Reading mutations in a nanobody designed against TsaB

The target is TsaB from Bacillota, a subunit of the tRNA threonylcarbamoyltransferase complex: MLSLCMDSAYKNLIIGLYDENGLIDGIAFEAFKKQSETIFVELERLLKKNDLDYKDFDQIVITKGPGSYTGIRIAMTIAKVLSTQMGQTLKTISTMQLYAGKEEKANVILDARSSRVYAAYLENGKLIEGPKIITLDQGESFLKAHPAPVFGDAYLIGQQGQSSDYLKNFGDLLLDAQRVENKHTLTPEYLKSSEAYKA

The starting binder is a nanobody (VHH): QVQLQESGGGLVQAGGSLRLSCAASGNIFNIAFMGWYRQAPGKEREFVAGILNILTFYADSVKGRFTISRDNAKNTVYLQMNSLKPEDTAVYYCAAQEDGGDYLYWGQGTQVTVSS

A model of the two together, with the target as the first chain:
């Protein structure tokens, strides 16, 4: 089982290549607003370095959101093209799952612009509450309802956060990823009106 | 409303070469993927080659013989077909897919015939 995993939904560009033994190779670095410039070059480089072709992958896993609408679409377009043209199984996870990984209990806070955040509470990689949009001043009550470490941009709600190991997390989540049965209906996860994604 | 116009088809001897072109026009701002499919008589349409930004994709039957390229200034994709075989005989269709979307737009097709 060979898996190609991609996240371009938020501030980072994450690409991981996995087999049944775990991570083969990957990248994870901040490429905010430059994911479209970077993702194609990094994909080509990683596959060439590891002597792989796109047809070698059995499945493709991407984050579906929340995040930047434009950013989510970058990885999603690649995944739809590959799965449609070469027959790979297409699967998704939430961006919040990627940031939490398989932590027993986790909160994830991501910037939703306009003094708002995406917030979620997860247990062992499963979404228990959210993802949803809350205002910055609602952050304290969200965390009080869900005592757990905070991942992502915790500073936005005045908290000390923990770092995510994106490549490890993506690998740990492969069995939890949701298969996309109808690729025509796959769209970025929509949490509010289109105006929420313009900023 | 995207229009695709193929050209460059024709008759060629086995071992020869052809270059197909597909020009895209109309509401093309959201086109991300362009590619080539082919359909031989009595067979289903099959993928041949595609291009998405700098990424290129090939069916196993044509890898090493065919090369896809794109001229973004002209909104045109090319298929260079070398070492042609009789089994490459087909109608070749250009296809385009929107960024984030499901729609494949199709050209009218161009006949390629490879004689032995």
């Amino acid at each position: 089982m060979l898996s190609l995993c991609m996240d371009s939904a938020y501030k980072n560009l994450i690409i991981g290549l996995y087999d049944e033994n775990g991570l083969i190779d990957g990248i994870a670095f901040e490429a905010f607003k430059k994911q479209s410039e970077t993702i194609f070059v990094e994909l080509e480089r990683l596959l060439k370095k590891n002597d792989l072709d796109y047809k070698d992958f059995d499945q493709i896993v991407i984050t579906k959101g929340p995040g930047s609408y434009t950013g989510i679409r970058i990885a999603m377009t690649i995944a739809k093209v590959l799965s449609t043209q070469m027959g790979q199984t297409l699967k998704t996870i939430s961006t919040m799952q990627l940031y939490a990984g398989k932590e027993e209990k986790a909160n994830v806070i991501l910037d939703a612009r306009s003094s708002r955040v995406y917030a979620a509470y997860l247990e062992n990689g499963k979404l228990i509450e959210g993802p949803k949009i809350i205002t910055l001043d609602q952050g304290e009550s969200f965390l009080k309802a869900h005592p757990a470490p905070v991942f992502g941009d915790a500073y936005l709600i005045g908290q000390q956060g923990q770092s995510s190991d994106y490549l490890k997390n993506f690998g740990d989540l492969l069995l939890d990823a949701q298969r996309v049965e109808n690729k025509h209906t796959l769209t970025p996860e929509y949490l509010k009106s289109s105006e929420a994604y313009k900023a | 409303q995207v229009q695709l116009q193929e050209s460059g088809g024709g008759l060629v001897q086995a071992g020869g070469s052809l270059r197909l072109s597909c020009a895209a026009s109309g509401n093309i701002f959201n086109i991300a993927f362009m590619g080539w499919y082919r359909q031989a008589p009595g067979k289903e349409r099959e993928f041949v080659a595609g291009i998405l930004n700098i990424l290129t994709f090939y069916a196993d039957s044509v890898k090493g013989r065919f090369t896809i390229s794109r001229d973004n200034a002209k909104n045109t994709v090319y298929l260079q077909m070398n070492s042609l075989k009789p089994e490459d005989t087909a109608v070749y269709y250009c296809a385009a897919q929107e960024d984030g979307g499901d729609y494949l737009y199709w050209g009218q097709g161009t006949q390629v015939t490879v004689s032995s």

The site is largely helical, with a hydrophobic patch around target Phe40, Val81 and Met86 and charged residues such as Lys55 and Arg73 nearby. Numbering runs sequentially along each chain, without an antibody scheme. Every structure and binding effect here, however believable, is computed and has not been measured. Each trial mutates the binder and is compared with the parent sequence, the best design so far.

1. Q: Phe33 in CDR1 rests on target Val81 and Gln85, Tyr58 in CDR2 grazes target Met86, and Asp102 in CDR3 pairs with target Lys80 and touches His184. What do F33V, Y58N and D102Q do? A: The modelled interface deteriorates sharply, leaving no reliable binding arrangement. Losing an aromatic ring and a salt bridge together may be too costly, though no single mutation can be blamed.

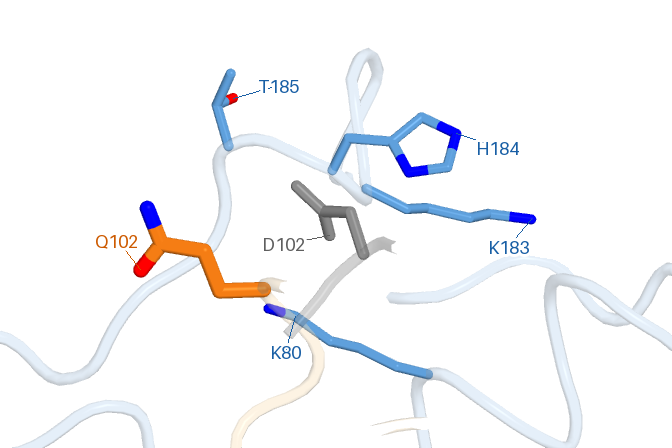
D102Q is shown with target Lys80, Lys183, His184 and Thr185, with the old side chain gray, the new one orange and target residues blue. Throughout, dashed lines are the polar contacts of just the one model drawn; the text goes by what most predictions agree on, which may be fewer bonds.

2. Q: Leu52 in CDR2 lies against target Phe40, Ile78 and Val81, while Gly101 in CDR3 brushes target Lys80. How do L52Y and G101K fare? A: The modelled interface deteriorates greatly, and the binder cannot be placed with confidence. Tyrosine may crowd the hydrophobic patch, and the new lysine could be repelled by target Lys80.

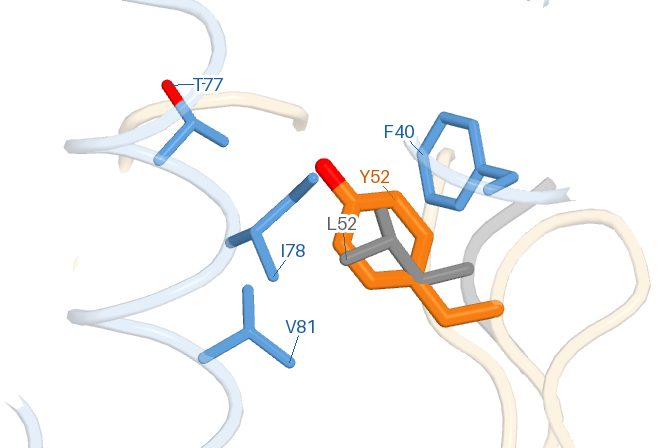
L52Y is shown with target Phe40, Thr77, Ile78 and Val81.

3. Q: What follows from F33D and Y58L, replacing the ring on target Val81 and Gln85 and the tyrosine at the edge of target Met86? A: A large deterioration follows, with no trustworthy model of the complex. Aspartate would put a charge against a nonpolar valine, a plausible cost, although binder Tyr58 changes too, as in trial 1.

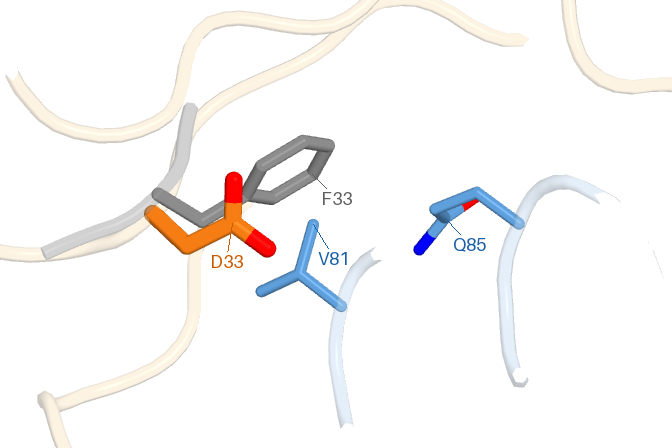
F33D is laid onto the earlier design's pose beside target Val81 and Gln85.

4. Q: Leu52 touches target Phe40, Ile78 and Val81, and its CDR2 neighbour Leu55 touches target Phe40 and Tyr54. What happens with L52I and L55I? A: The modelled interface improves, and this becomes the parent sequence. Ile52 keeps target Phe40 and Val81 but leaves Ile78, while Ile55 adds target Glu44. Binder Gly100 loses its backbone hydrogen bonds to target Thr77 and Lys80. Earlier branching may suit the patch while preserving hydrophobic bulk.

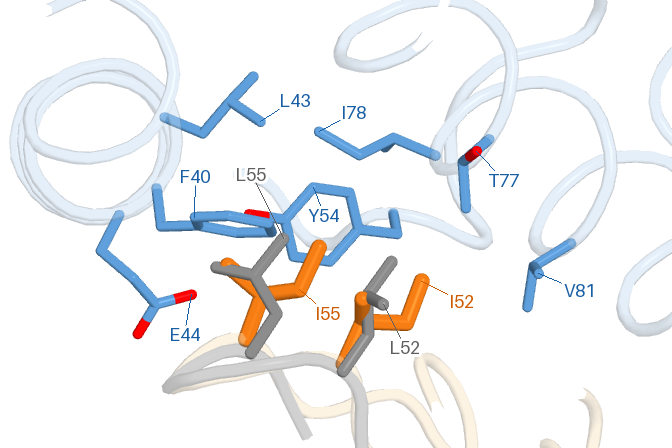
L55I and L52I are shown with target Phe40, Leu43, Glu44, Tyr54, Thr77, Ile78 and Val81.

5. Q: Ile54 in CDR2 covers target Phe40, Val41 and Glu44, and Leu104 in CDR3 just reaches target Gln85. What is the effect of I54T and L104F? A: The modelled interface deteriorates. Thr54 only skims target Phe40 and Glu44, and Phe104 remains marginal at target Gln85. The smaller, more polar threonine probably gives up useful packing that the new ring does not replace.

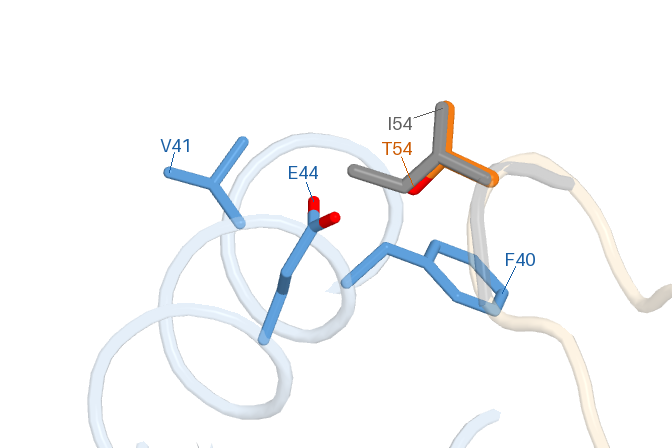
I54T is shown with target Phe40, Val41 and Glu44.

6. Q: Phe33 sits on target Val81 and Gln85, and Ile55 on target Phe40, Glu44 and Tyr54. Where do F33V and I55M lead? A: They bring a steep deterioration, with no dependable placement of the binder. Methionine's flexibility may contribute, but this is another setback accompanying removal of the ring at binder position 33.

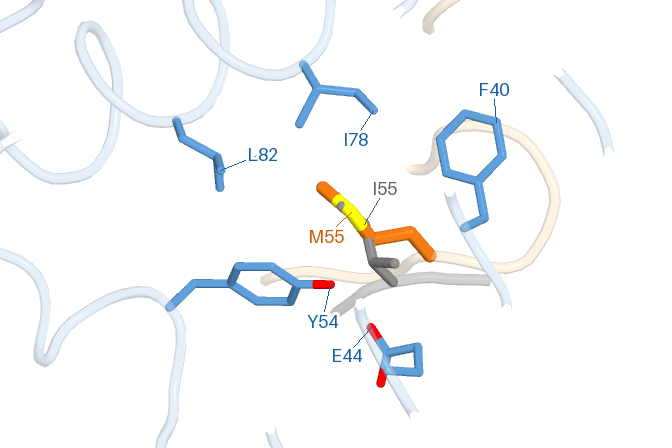
I55M is shown with target Phe40, Glu44, Tyr54, Ile78 and Leu82.

7. Q: Phe33 still meets target Val81 and Gln85, while Asp102 now contacts only target His184. What comes of F33Y and D102S? A: The modelled interface improves, so both enter the parent sequence. Tyr33 holds target Val81, Ser102 only grazes target His184, and binder Phe57 gains target Val81. Keeping a ring seems compatible with this surface, but the contacts do not clearly explain the gain.

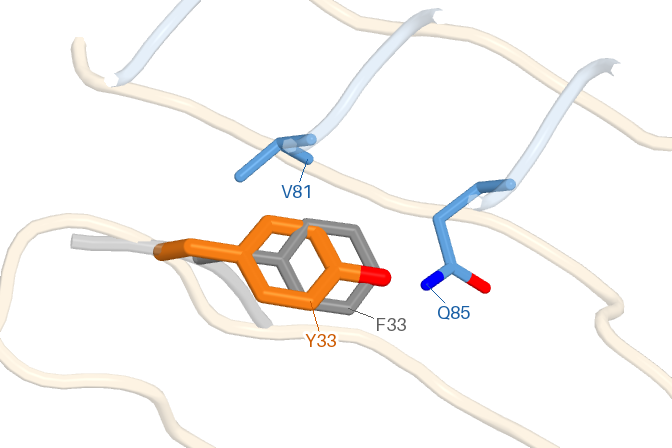
F33Y is shown with target Val81 and Gln85.

8. Q: Asn53 in CDR2 leans on target Phe40, and Ser102 lightly touches target His184. How does the design respond to N53W and S102G? A: Its modelled interface deteriorates. Trp53 spreads over target Phe40, Ile74, Thr77 and Ile78, and the backbones of binder Gly100 and Gly102 gain hydrogen bonds. However, binder Ile52 trades target Phe40 for Leu82, and binder Ile54 loses target Val41 and Glu44. The large ring may dislodge its neighbours, so added contacts need not mean a better fit.

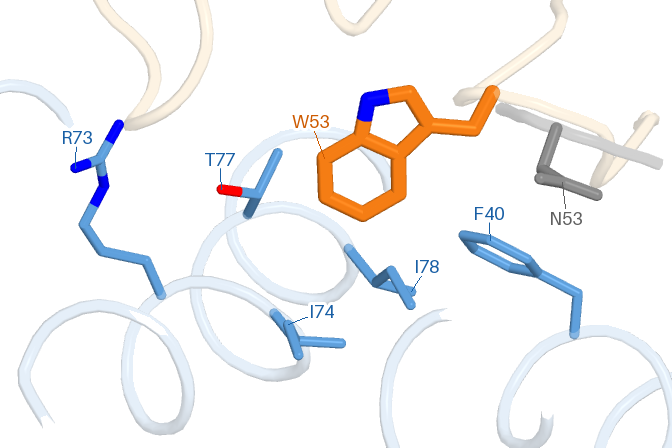
N53W is shown with target Phe40, Arg73, Ile74, Thr77 and Ile78.

9. Q: Phe57 in CDR2 nestles among target Tyr54, Val81, Leu82, Gln85 and Met86. In CDR3, Gln97 skims target Val81, and Gly100 skims target Arg73 and Thr77. What do F57Y, Q97Y and G100Q do? A: The modelled interface deteriorates badly, and no convincing complex emerges. All three add bulk, so crowding is possible, as is the cost of burying a hydroxyl at binder position 57.

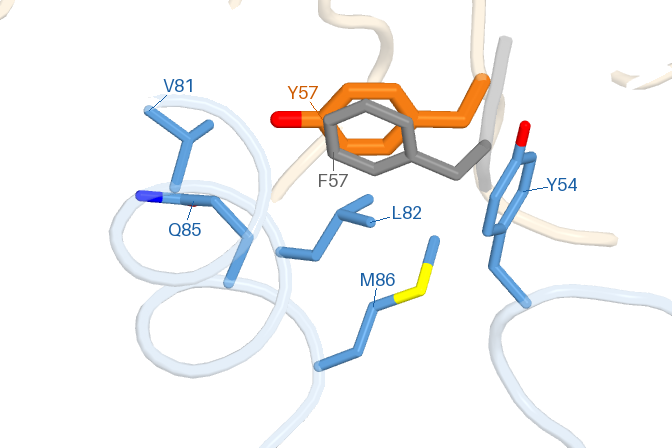
F57Y is shown with target Tyr54, Val81, Leu82, Gln85 and Met86.

10. Q: Ile52 contacts target Phe40 and Val81, and Asn53 shares target Phe40. What results from I52Y and N53F? A: The deterioration is large, leaving the binder's position uncertain. Together with trials 2 and 8, this suggests that this part of CDR2 has little room for rings, though none is tested alone.

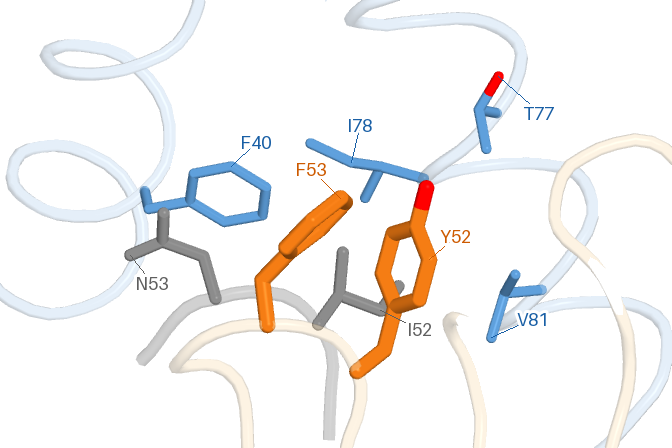
I52Y and N53F are shown with target Phe40, Thr77, Ile78 and Val81.

11. Q: Asp99 in CDR3 forms a salt bridge with target Arg73 and a hydrogen bond to Thr77, while Leu104 has no steady partner. How do D99E and L104T fare? A: The modelled interface improves, and both are carried forward. Glu99 makes a backbone hydrogen bond with target Arg73 and rests on Thr77. Thr104 hydrogen-bonds to target Gln85, as does binder Gln97, which also settles on target Val81 and Thr84. This polar network may outweigh the packing lost by binder Tyr37 and Phe47 on target Gln85, and by binder Phe57 on target Val81.

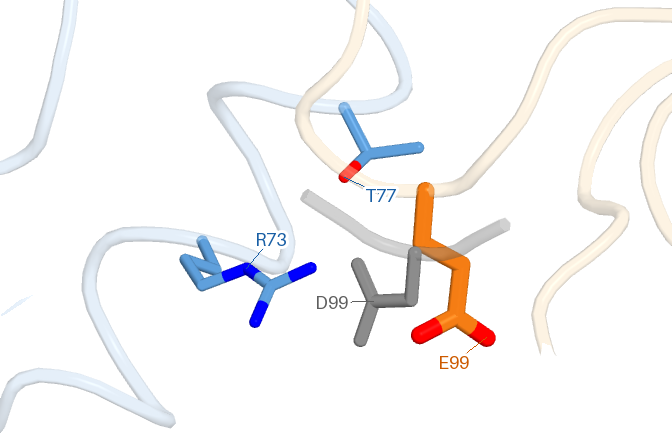
D99E is shown with target Arg73 and Thr77.

12. Q: Phe57 lies on target Tyr54, Leu82 and Met86, and Thr104 hydrogen-bonds to target Gln85. What happens with F57N and T104I? A: The modelled interface deteriorates severely, with no credible arrangement found. Each mutation plausibly mismatches its surroundings: asparagine brings a polar amide to a hydrophobic patch, and isoleucine lacks threonine's hydroxyl.

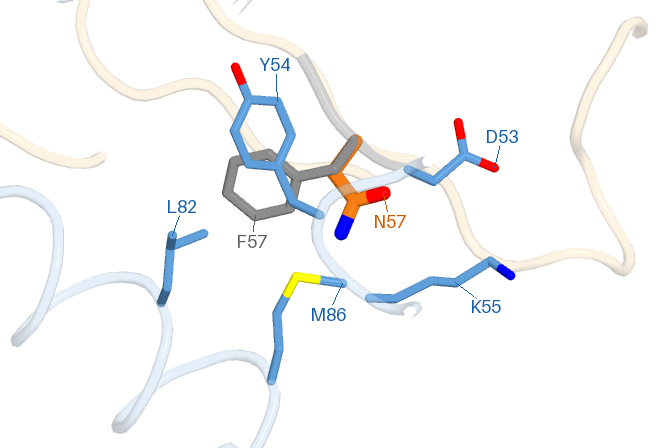
F57N is laid onto the earlier design's pose beside target Asp53, Tyr54, Lys55, Leu82 and Met86.

13. Q: Asn53 touches target Phe40, while Ser102 now lies against target Lys183 and His184 and hydrogen-bonds to the histidine's backbone and side chain. What follows from N53M and S102K? A: The modelled interface deteriorates markedly. Met53 keeps target Phe40, but Lys102 hardly reaches target His184. Binder Gln97 loses target Val81 and Thr84, and binder Thr104 its bond to target Gln85. A long, positive side chain near target Lys183 may unsettle CDR3.

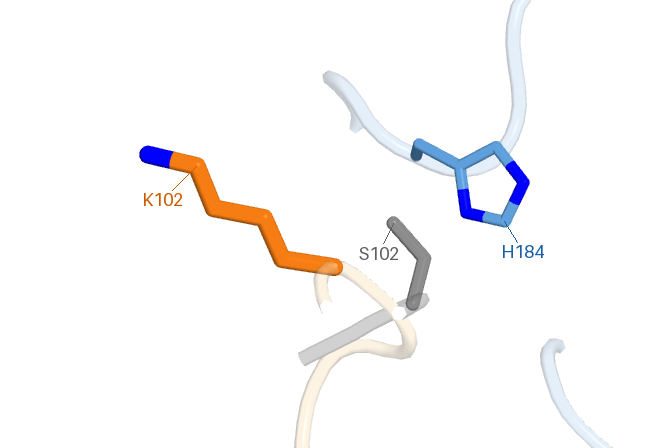
S102K is shown with target His184, with the old binder laid onto the new pose.

14. Q: Tyr33 rests on target Val81 and Gln85, Phe57 on target Tyr54, Leu82 and Met86, and Gly101 brushes target Lys80. What do Y33F, F57L and G101S do? A: The modelled interface improves, giving a new parent sequence. Phe33 and Ser101 keep their predecessors' contacts. Leu57 retains target Tyr54 and Met86, while binder Ile52 takes over target Leu82. Binder Tyr37 gains a hydrogen bond to the backbone of target Gln85, and binder Ser102 trades its bonds to target His184 for the Lys183 backbone. The smaller leucine may let its neighbours settle, though the credit cannot be divided.

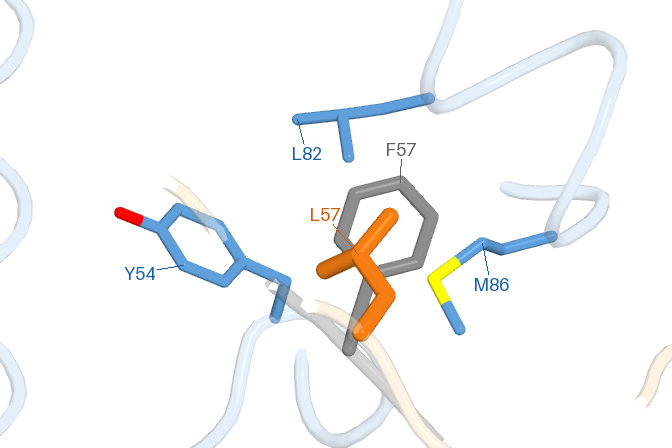
F57L is shown with target Tyr54, Leu82 and Met86.

15. Q: Gln97 touches target Val81 and hydrogen-bonds to Thr84, Gln85 and the Lys80 backbone, while Thr104 also bonds to target Gln85. What is the effect of Q97R and T104N? A: A large deterioration results. Arg97 keeps only the bond to target Thr84, and Asn104 has no lasting contact. Binder Phe33, Tyr37 and Ile52 also lose interactions, despite new packing of the binder's framework on target Gln85. Polarity alone seems insufficient, since this network probably depends on side-chain length and shape.

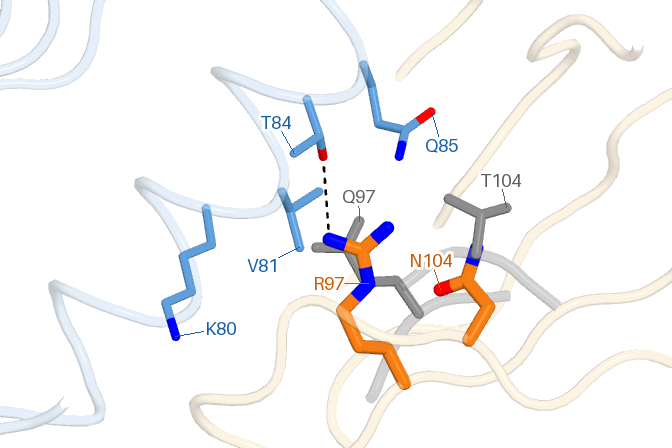
Q97R and T104N are shown with target Lys80, Val81, Thr84 and Gln85.

16. Q: Leu57 contacts target Tyr54 and Met86, Ser101 grazes target Lys80, and Ser102 sits on target Lys183 and His184, bonding to the lysine's backbone. How do L57F, S101G and S102D fare? A: The modelled interface deteriorates. Phe57 reclaims target Leu82 from binder Ile52, Gly101 stays marginal, and Asp102 hydrogen-bonds to target His184 instead. Binder Gln97 loses its bond to the target Lys80 backbone. These restored starting residues may fit less well around the remodelled loops.

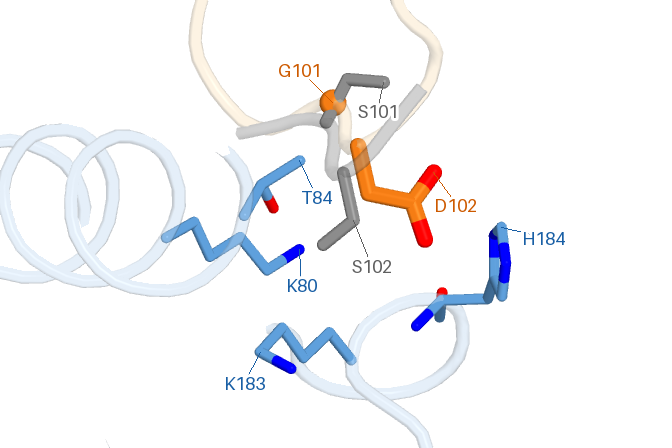
S102D and S101G are shown with target Lys80, Thr84, Lys183 and His184.

The best design comes from trial 14 and carries L52I, L55I, F57L, D99E, G101S, D102S and L104T. Its modelled interface is confidently predicted and far better than the starting one.

Its sequence is: QVQLQESGGGLVQAGGSLRLSCAASGNIFNIAFMGWYRQAPGKEREFVAGIINIITLYADSVKGRFTISRDNAKNTVYLQMNSLKPEDTAVYYCAAQEEGSSYTYWGQGTQVTVSS

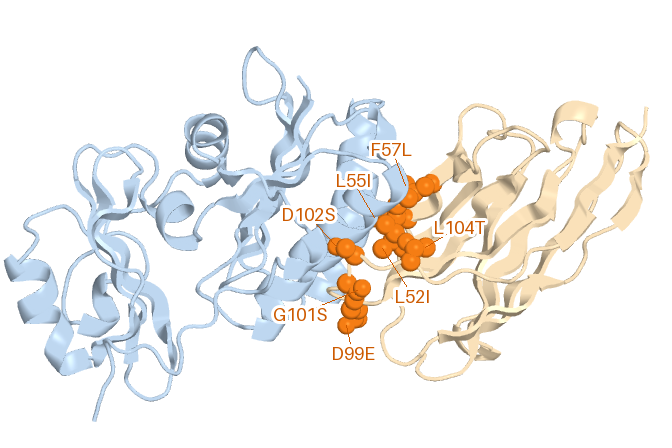
The whole final complex shows the target in pale blue, the binder in pale orange and side chains that differ from the start as orange spheres.

Although mutations are always tested in groups, the predictions favor a consistent pattern. The target's hydrophobic patch suits aliphatic residues in CDR2: Ile52, Ile54 and Ile55 around target Phe40, and Leu57 against target Tyr54 and Met86, with binder Asn53 left small. Binder position 33 favors an aromatic ring over target Val81.

Target Gln85 suits hydrogen-bond partners, supplied by binder Tyr37, Gln97 and Thr104. In the final model, binder Gly100 bonds through its backbone to target Thr77 and Lys80, and the small Ser102 fits against target Lys183 and His184. Salt bridges join binder Glu99 to target Arg73, binder Asp60 to target Lys55, and binder Lys63 to target Asp53, though the last two are never varied.

The predictions disfavor designs with rings at binder positions 52 or 53, no ring at 33, polar groups at 54 or 57, or added positive charges in CDR3.